# Side-chain swaps in a nanobody designed against CcmK2

The target is CcmK2, a carboxysome shell protein from Synechocystis sp.

Target sequence: SIAVGMIETRGFPAVVEAADSMVKAARVTLVGYEKIGSGRVTVIVRGDVSEVQASVSAGIEAANRVNGGEVLSTHIIARPHENLEYVLPIRYTEEVEQFRTY

Starting nanobody: EVQLVESGGGVVQPGGSLRLSCAASGFTISDNLLYWYRQAAGIERELIASITPSGYIKYVDSVKGRFTISRDNSENTMYLQMNSLRAEDTGLYYCAALIPSPSSGGYITGYKYWGQGTLVTVSS

Here is the predicted structure of the unmutated complex.
Amino acid sequence: SIAVGMIETRGFPAVVEAADSMVKAARVTLVGYEKIGSGRVTVIVRGDVSEVQASVSAGIEAANRVNGGEVLSTHIIARPHENLEYVLPIRYTEEVEQFRTY
Amino acid sequence: EVQLVESGGGVVQPGGSLRLSCAASGFTISDNLLYWYRQAAGIERELIASITPSGYIKYVDSVKGRFTISRDNSENTMYLQMNSLRAEDTGLYYCAALIPSPSSGGYITGYKYWGQGTLVTVSS
Repeated sequence: SIAVGMIETRGFPAVVEAADSMVKAARVTLVGYEKIGSGRVTVIVRGDVSEVQASVSAGIEAANRVNGGEVLSTHIIARPHENLEYVLPIRYTEEVEQFRTY
Repeated sequence: EVQLVESGGGVVQPGGSLRLSCAASGFTISDNLLYWYRQAAGIERELIASITPSGYIKYVDSVKGRFTISRDNSENTMYLQMNSLRAEDTGLYYCAALIPSPSSGGYITGYKYWGQGTLVTVSS
């Protein structure tokens, strides 16, 4: 449950479609999103590495179905260093802990 | 090494047709999100069509009904059939692919790889 998966899109509707598909397609937890500027938005999921990989693949398909949306990049970090959660918005919060997959 | 090579551009009259090709090497086109972009002089590069690994196709409204994206997996080549061409379709056409690349530190990052572009000119 420690891997991190991210999909960056241009356009908020595309990232919403990606996020929904990601959590439906694999055993991952949606932990947040980040707006970078210029219409770029990144969605962040966590889970086991194989689940995160399947999730990102599904999210790419879903984001691309959105008119006006564009997938810009993806990122998977299999074993993030433990202190990343103290700096970056990738931790399991109380609100999402109930959805955490093991 | 990853390469994308466009061809098929040229000069055509309004109402005419062209078929662009994007020959790929170093990866399998059916496994990756593929794109066509175009760029007119003085304007930002515009996404005009895409096809996903599962085969889902999307077009921008300005080309829908006139352009057709396709791929031939046996030749590892993507195509853009352009019909009913208009002056505003003039520009440099690029293909691109989102390809996962391992990087140092054990990360897997999907980057866009680009071709060099092929010029399409629609004029009388």

The site spans a helix bearing target Ile60, Glu61, Asn64 and Arg65, a short loop, and a strand running from target Glu70 to Ile77. The binder's CDR2 meets the helix and loop, its CDR3 pairs with the strand, and its CDR1 touches both helix and strand. All structures and outcomes here are computed predictions, untested by experiment.

Numbering is sequential along each chain and follows no antibody scheme. Residues belong to the binder unless marked as the target's. Each round alters the current lead, meaning the best design so far, and is compared with it.

1. The swaps are Thr109 to Pro and Lys112 to His, both in CDR3. Thr109 hydrogen-bonds to and rests on target His75, while Lys112 forms a salt bridge with target Glu70. Predicted affinity stays about level, and the starting design remains the current lead. Pro109 only grazes the strand, and His112 trades the salt bridge for packing and a hydrogen bond to the backbone of target Leu72. New contacts elsewhere, including Leu98 against target Ile60 and Val71, may offset the losses.

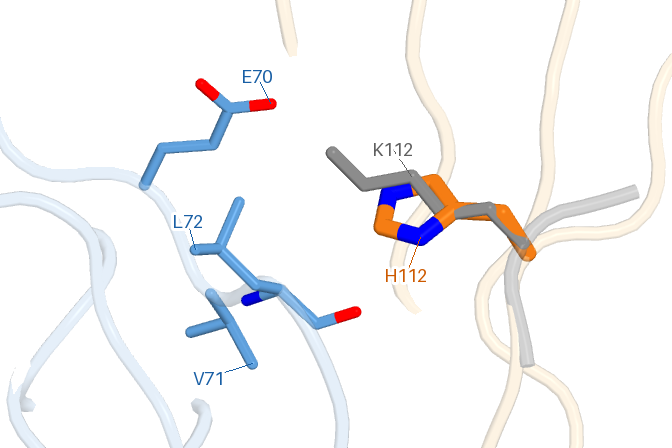
Lys112 to His near target Glu70, Val71 and Leu72, with the old side chain gray, the new one orange and target residues blue. These views use one predicted model apiece and draw its polar contacts as dashes; the description keeps to bonds found in a majority of the models.

2. In CDR3, Gly110 to Thr is paired with Lys112 to Arg. Gly110 bonds through its backbone to target Thr74, and Lys112 pairs with target Glu70. The computed binding outlook is positive, and the variant becomes the current lead. Thr110 keeps the backbone pairing and adds side-chain hydrogen bonds to target Thr74. Arg112 keeps the salt bridge and lies against target Leu72, although it approaches the like charges of target Arg10 and Arg40. Either residue's added contacts could account for the gain.

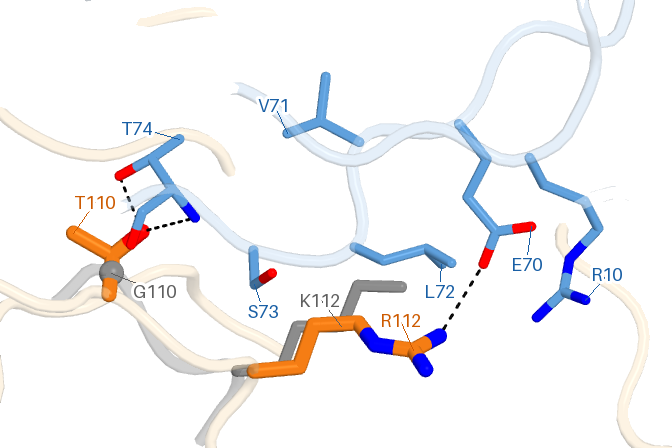
Lys112 to Arg and Gly110 to Thr, with target Arg10 and Glu70 through Thr74.

3. The CDR3 swaps are Tyr107 to Glu and Arg112 to Pro. Tyr107 leans on target Ile77, and Arg112 engages target Glu70 and Leu72. The variant is predicted to lose affinity and is set aside. Glu107 hydrogen-bonds to target His75, while Pro112 has no salt bridge and scarcely reaches target Leu72. The missing charge pair is a plausible cause, though the swaps are not tested separately.

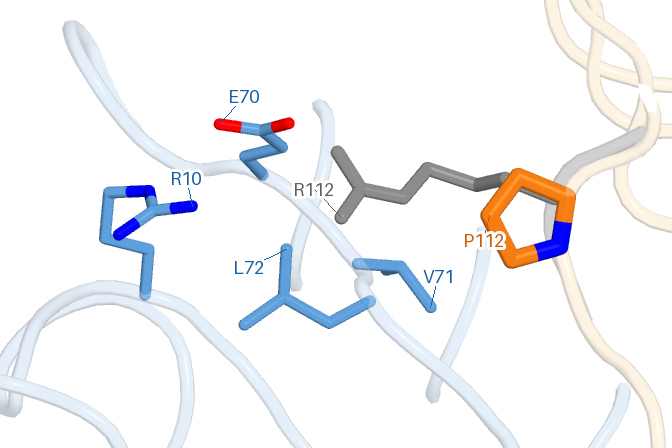
Arg112 to Pro beside target Arg10, Glu70, Val71 and Leu72.

4. Pro53 to Ser in CDR2 accompanies Tyr107 to Ser in CDR3. Pro53 just brushes target Glu61, and Tyr107 lies against target Ile77. With these swaps, the modelled binder probably binds less well, so the current lead stands. Ser53 gains hydrogen bonds to target Glu61, but the small Ser107 makes only glancing contact. Lys58 also loses its bonds to the backbone of target Asn64 and Val66, and Gly106 its pairing with target Ala78. These losses may outweigh the gain.

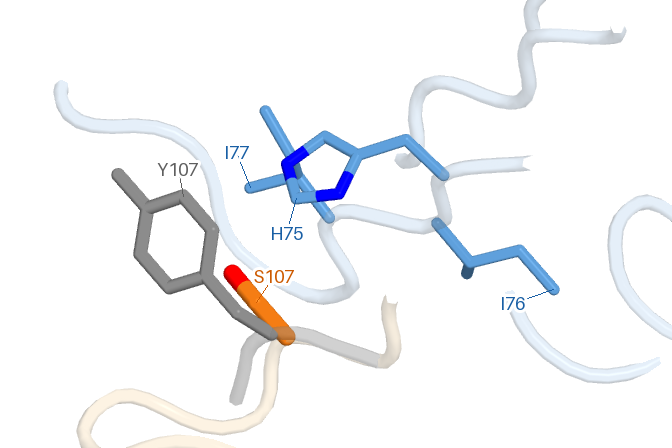
Tyr107 to Ser beside target His75, Ile76 and Ile77.

5. This round combines Tyr107 to Glu with Thr110 to Gly. Tyr107 contacts target Ile77, and Thr110 bonds to target Thr74 through both backbone and side chain. Set against the current lead, predicted binding is judged better, and both swaps are carried forward. Glu107 still touches target Ile77, and Gly110 retains the backbone pairing, so the threonine hydroxyl appears dispensable. The contacts do not explain the improvement.

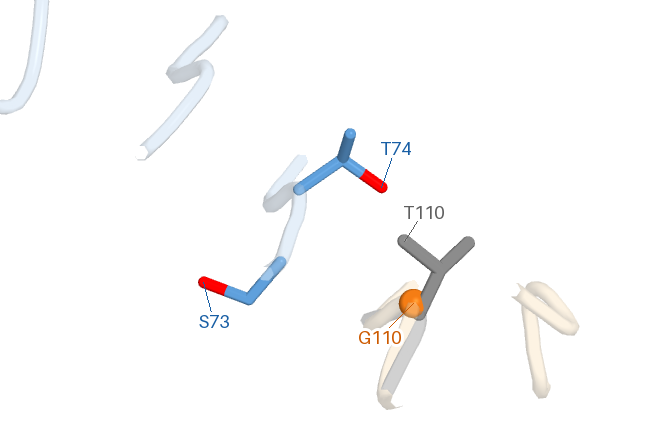
Thr110 to Gly beside target Ser73 and Thr74.

6. Ile99 to Asp and Arg112 to His both fall in CDR3. Ile99 has no lasting target contact, whereas Arg112 holds target Glu70 and Leu72. The prediction marks this as a far worse binder, and neither swap is kept. The variant cannot be placed reliably on the target. Since His112 is tolerated in round 1, suspicion falls partly on Asp99, whose charge might disturb a loop shaped by a hydrophobic residue.

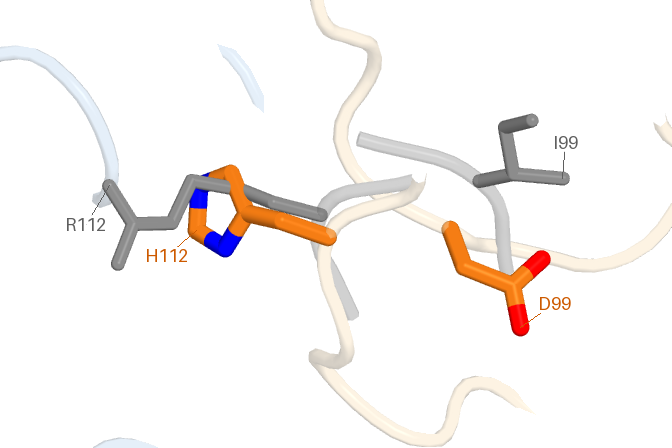
Arg112 to His and Ile99 to Asp, with the previous binder superimposed on the new pose.

7. Leu33 to Ile in CDR1 joins Lys58 to Asn in CDR2. Leu33 sits against target Ile60, Asn64 and Val71, and Lys58 hydrogen-bonds to the backbone of target Asn64, Val66 and Gly69. Expected affinity sinks far below that of the current lead, which is retained. Ile33 no longer reaches target Val71, and Asn58 bonds only to target Val66. Lysine's long reach and charged tip probably suit this cluster of backbone carbonyls better than a short amide does, though the lost packing may also matter.

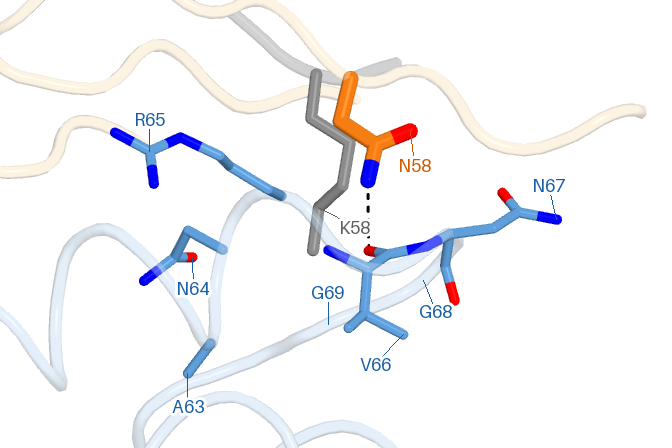
Lys58 to Asn beside target Ala63 through Gly69.

8. The swaps are Asp31 to Thr in CDR1 and Arg112 to Lys in CDR3. Asp31 makes no regular contact, and Arg112 meets target Glu70 and Leu72. The computed outlook for binding is negative, and the current lead is unchanged. Thr31 likewise stays off the target, while Lys112 preserves both the salt bridge and the packing. The contacts give no clear reason, but together with round 2 the result hints at a preference for arginine.

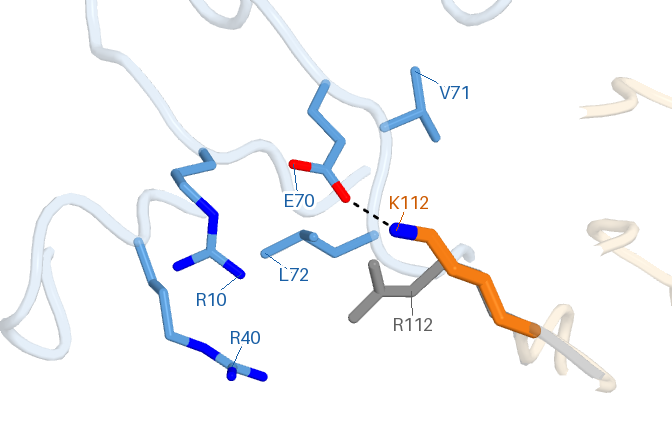
Arg112 to Lys with target Arg10, Arg40 and Glu70 through Leu72.

9. Lys58 to Leu in CDR2 comes with Thr109 to His in CDR3. Lys58 bonds to the target backbone at the end of the helix and in the loop, and Thr109 rests on target His75. The variant loses much of its predicted affinity and is dropped. It adopts a different pose, with Leu58 against target Ser57 and Ile60, and His109 bonded to the backbone of target Val23 and Ala26. Leucine's side chain cannot donate hydrogen bonds, so the original pose may have lost an anchor.

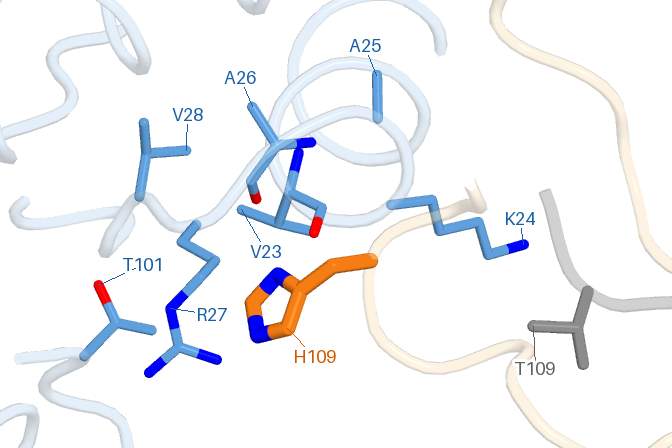
Thr109 to His near target Val23 through Val28 and Thr101, with the previous binder superimposed on the new pose.

10. Ser54 to Tyr in CDR2 is combined with Ile108 to Ser in CDR3. Ser54 bonds to target Glu61 through its hydroxyl and backbone, and Ile108 pairs backbones with target Ile76. With both swaps made, the binder is expected to bind far worse, so neither is adopted. Tyr54 keeps the backbone bond but replaces the hydroxyl bond with packing. Ser108 keeps its pairing and adds a backbone bond to target His75, while Leu33 and Thr109 lose contact with target Ile60 and His75, respectively. The cost may lie in the lost hydroxyl bond, the loss of isoleucine's hydrophobic bulk, or both.

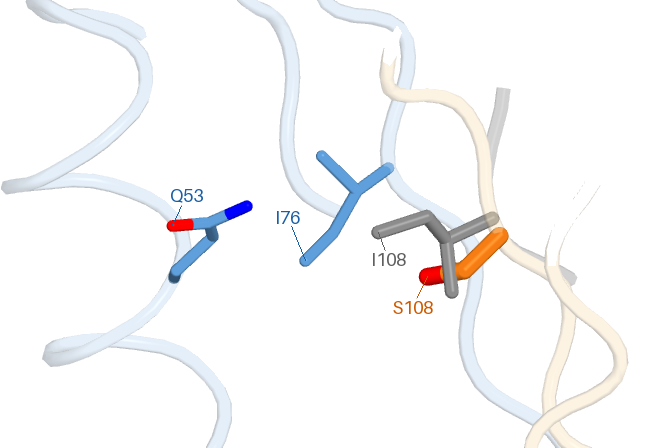
Ile108 to Ser beside target Gln53 and Ile76.

11. The CDR3 swaps are Ile99 to Asp and Ser101 to Asn. Neither original residue touches the target consistently. Compared with the current lead, modelled binding is judged far worse, and the variant is discarded. The pose changes, with Asp99 hydrogen-bonding to target Ser57 and Asn101 finding no stable partner. As in round 6, Asp99 accompanies a disrupted pose, which suggests that Ile99 supports the shape of CDR3.

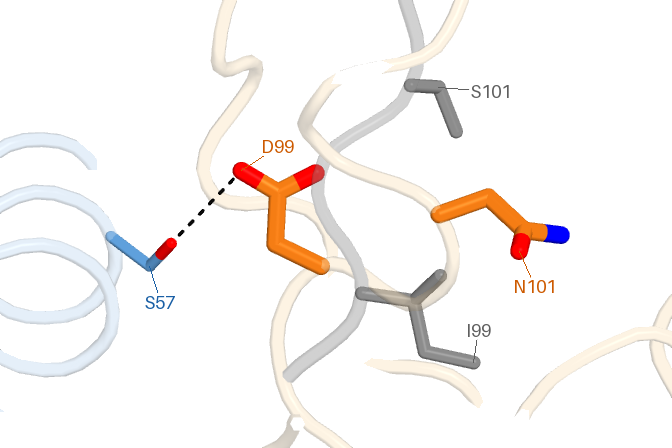
Ile99 to Asp and Ser101 to Asn with target Ser57, the previous binder overlaid on the new pose.

12. Lys58 to Thr is paired with Gly110 to Thr. Lys58 reaches the backbone of target Asn64, Val66 and Gly69, and Gly110 pairs with target Thr74. The computed verdict is a far worse binder, and the current lead stays. Thr110 forms the bonds seen in round 2, but Thr58 bonds only to target Asn64, and Ser50 loses its own bond to that residue. Because Thr110 has appeared in an improved design, the shortened side chain at position 58 is the likelier cause.

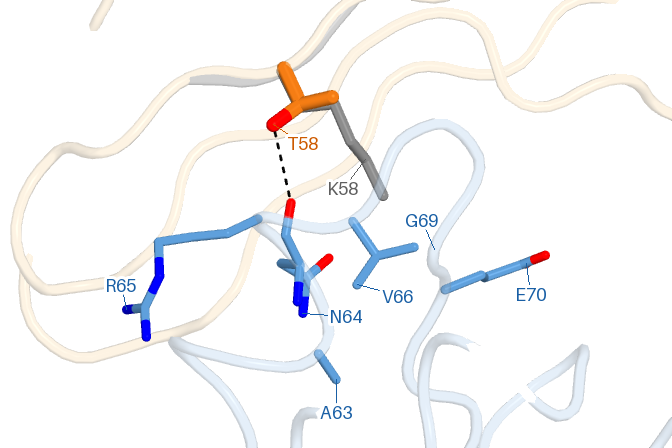
Lys58 to Thr beside target Ala63 through Val66, Gly69 and Glu70.

13. In CDR3, Gly110 to Asn accompanies Arg112 to Asp. Gly110 pairs with target Thr74, and Arg112 forms the salt bridge to target Glu70. Predicted affinity falls far below that of the current lead, and the swaps are not kept. No dependable pose emerges. Repulsion between Asp112 and target Glu70 is a reasonable inference, although Asn110 may contribute.

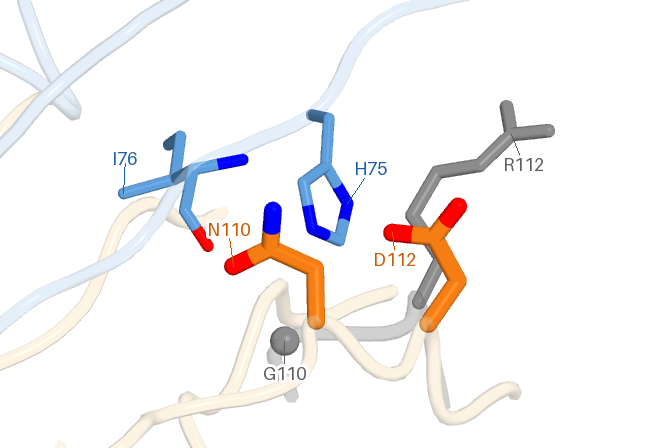
Gly110 to Asn and Arg112 to Asp with target His75 and Ile76, the previous binder overlaid on the new pose.

14. Asn32 to Ser in CDR1 joins Pro100 to Gln in CDR3. Neither original residue has a persistent target contact. The predicted binding outlook is slightly positive, and the variant becomes the current lead. Ser32 remains off the target, while Gln100 hydrogen-bonds to target Thr74, and Arg112 is no longer close to target Arg40. The new bond and the eased repulsion may explain the small gain, but an effect of Ser32 cannot be excluded.

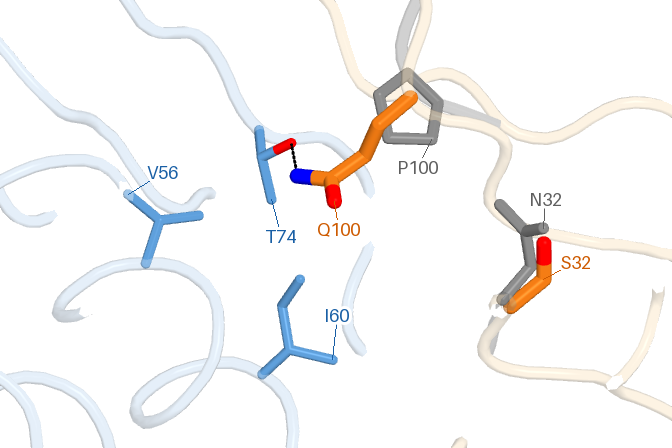
Pro100 to Gln and Asn32 to Ser, with target Val56, Ile60 and Thr74.

15. The CDR3 swaps are Gln100 to Pro and Ser101 to Leu. Gln100 bonds to target Thr74, and Ser101 has no regular partner. The variant loses affinity in the prediction and is set aside. Neither new residue engages the target steadily. Loss of the glutamine's bond fits round 14, although Leu101 could carry its own cost.

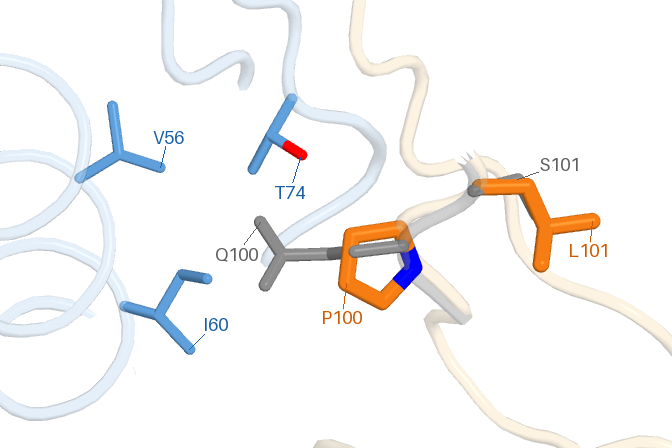
Gln100 to Pro and Ser101 to Leu, with target Val56, Ile60 and Thr74.

The best design overall comes from round 14 and carries Asn32 to Ser, Pro100 to Gln, Tyr107 to Glu and Lys112 to Arg. It is predicted to bind far better than the starting nanobody, and its interface is modelled with confidence.

Final nanobody: EVQLVESGGGVVQPGGSLRLSCAASGFTISDSLLYWYRQAAGIERELIASITPSGYIKYVDSVKGRFTISRDNSENTMYLQMNSLRAEDTGLYYCAALIQSPSSGGEITGYRYWGQGTLVTVSS

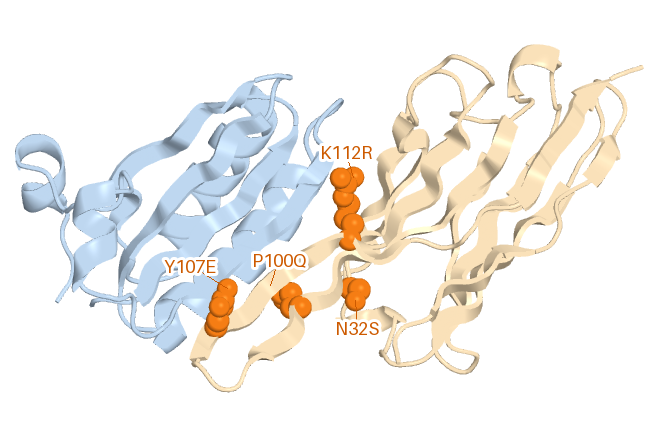
The final complex, with the target pale blue, the binder pale orange and the side chains that differ from the start as orange spheres.

Along the target's strand, the predictions favor a CDR3 that pairs backbone to backbone, with Gly106, Ile108 and Gly110 facing target Ala78, Ile76 and Thr74. They favor a long cation at position 112, apparently arginine, to meet target Glu70 and Leu72. Support is more tentative for the polar Gln100 and Glu107, which bond to target Thr74 and His75 in the final model.

At the helix and loop, the predictions favor the long hydrogen-bond donor Lys58, a small hydroxyl at position 54 for target Glu61, and the hydrophobic Leu33 across target Ile60 and Val71. They disfavor short or nonpolar replacements for Lys58, aspartate in place of Ile99, proline or aspartate at position 112, and possibly serine in place of Ile108. Because every swap is tested with a partner, the firmest preferences are those that recur, at binder positions 58, 99 and 112.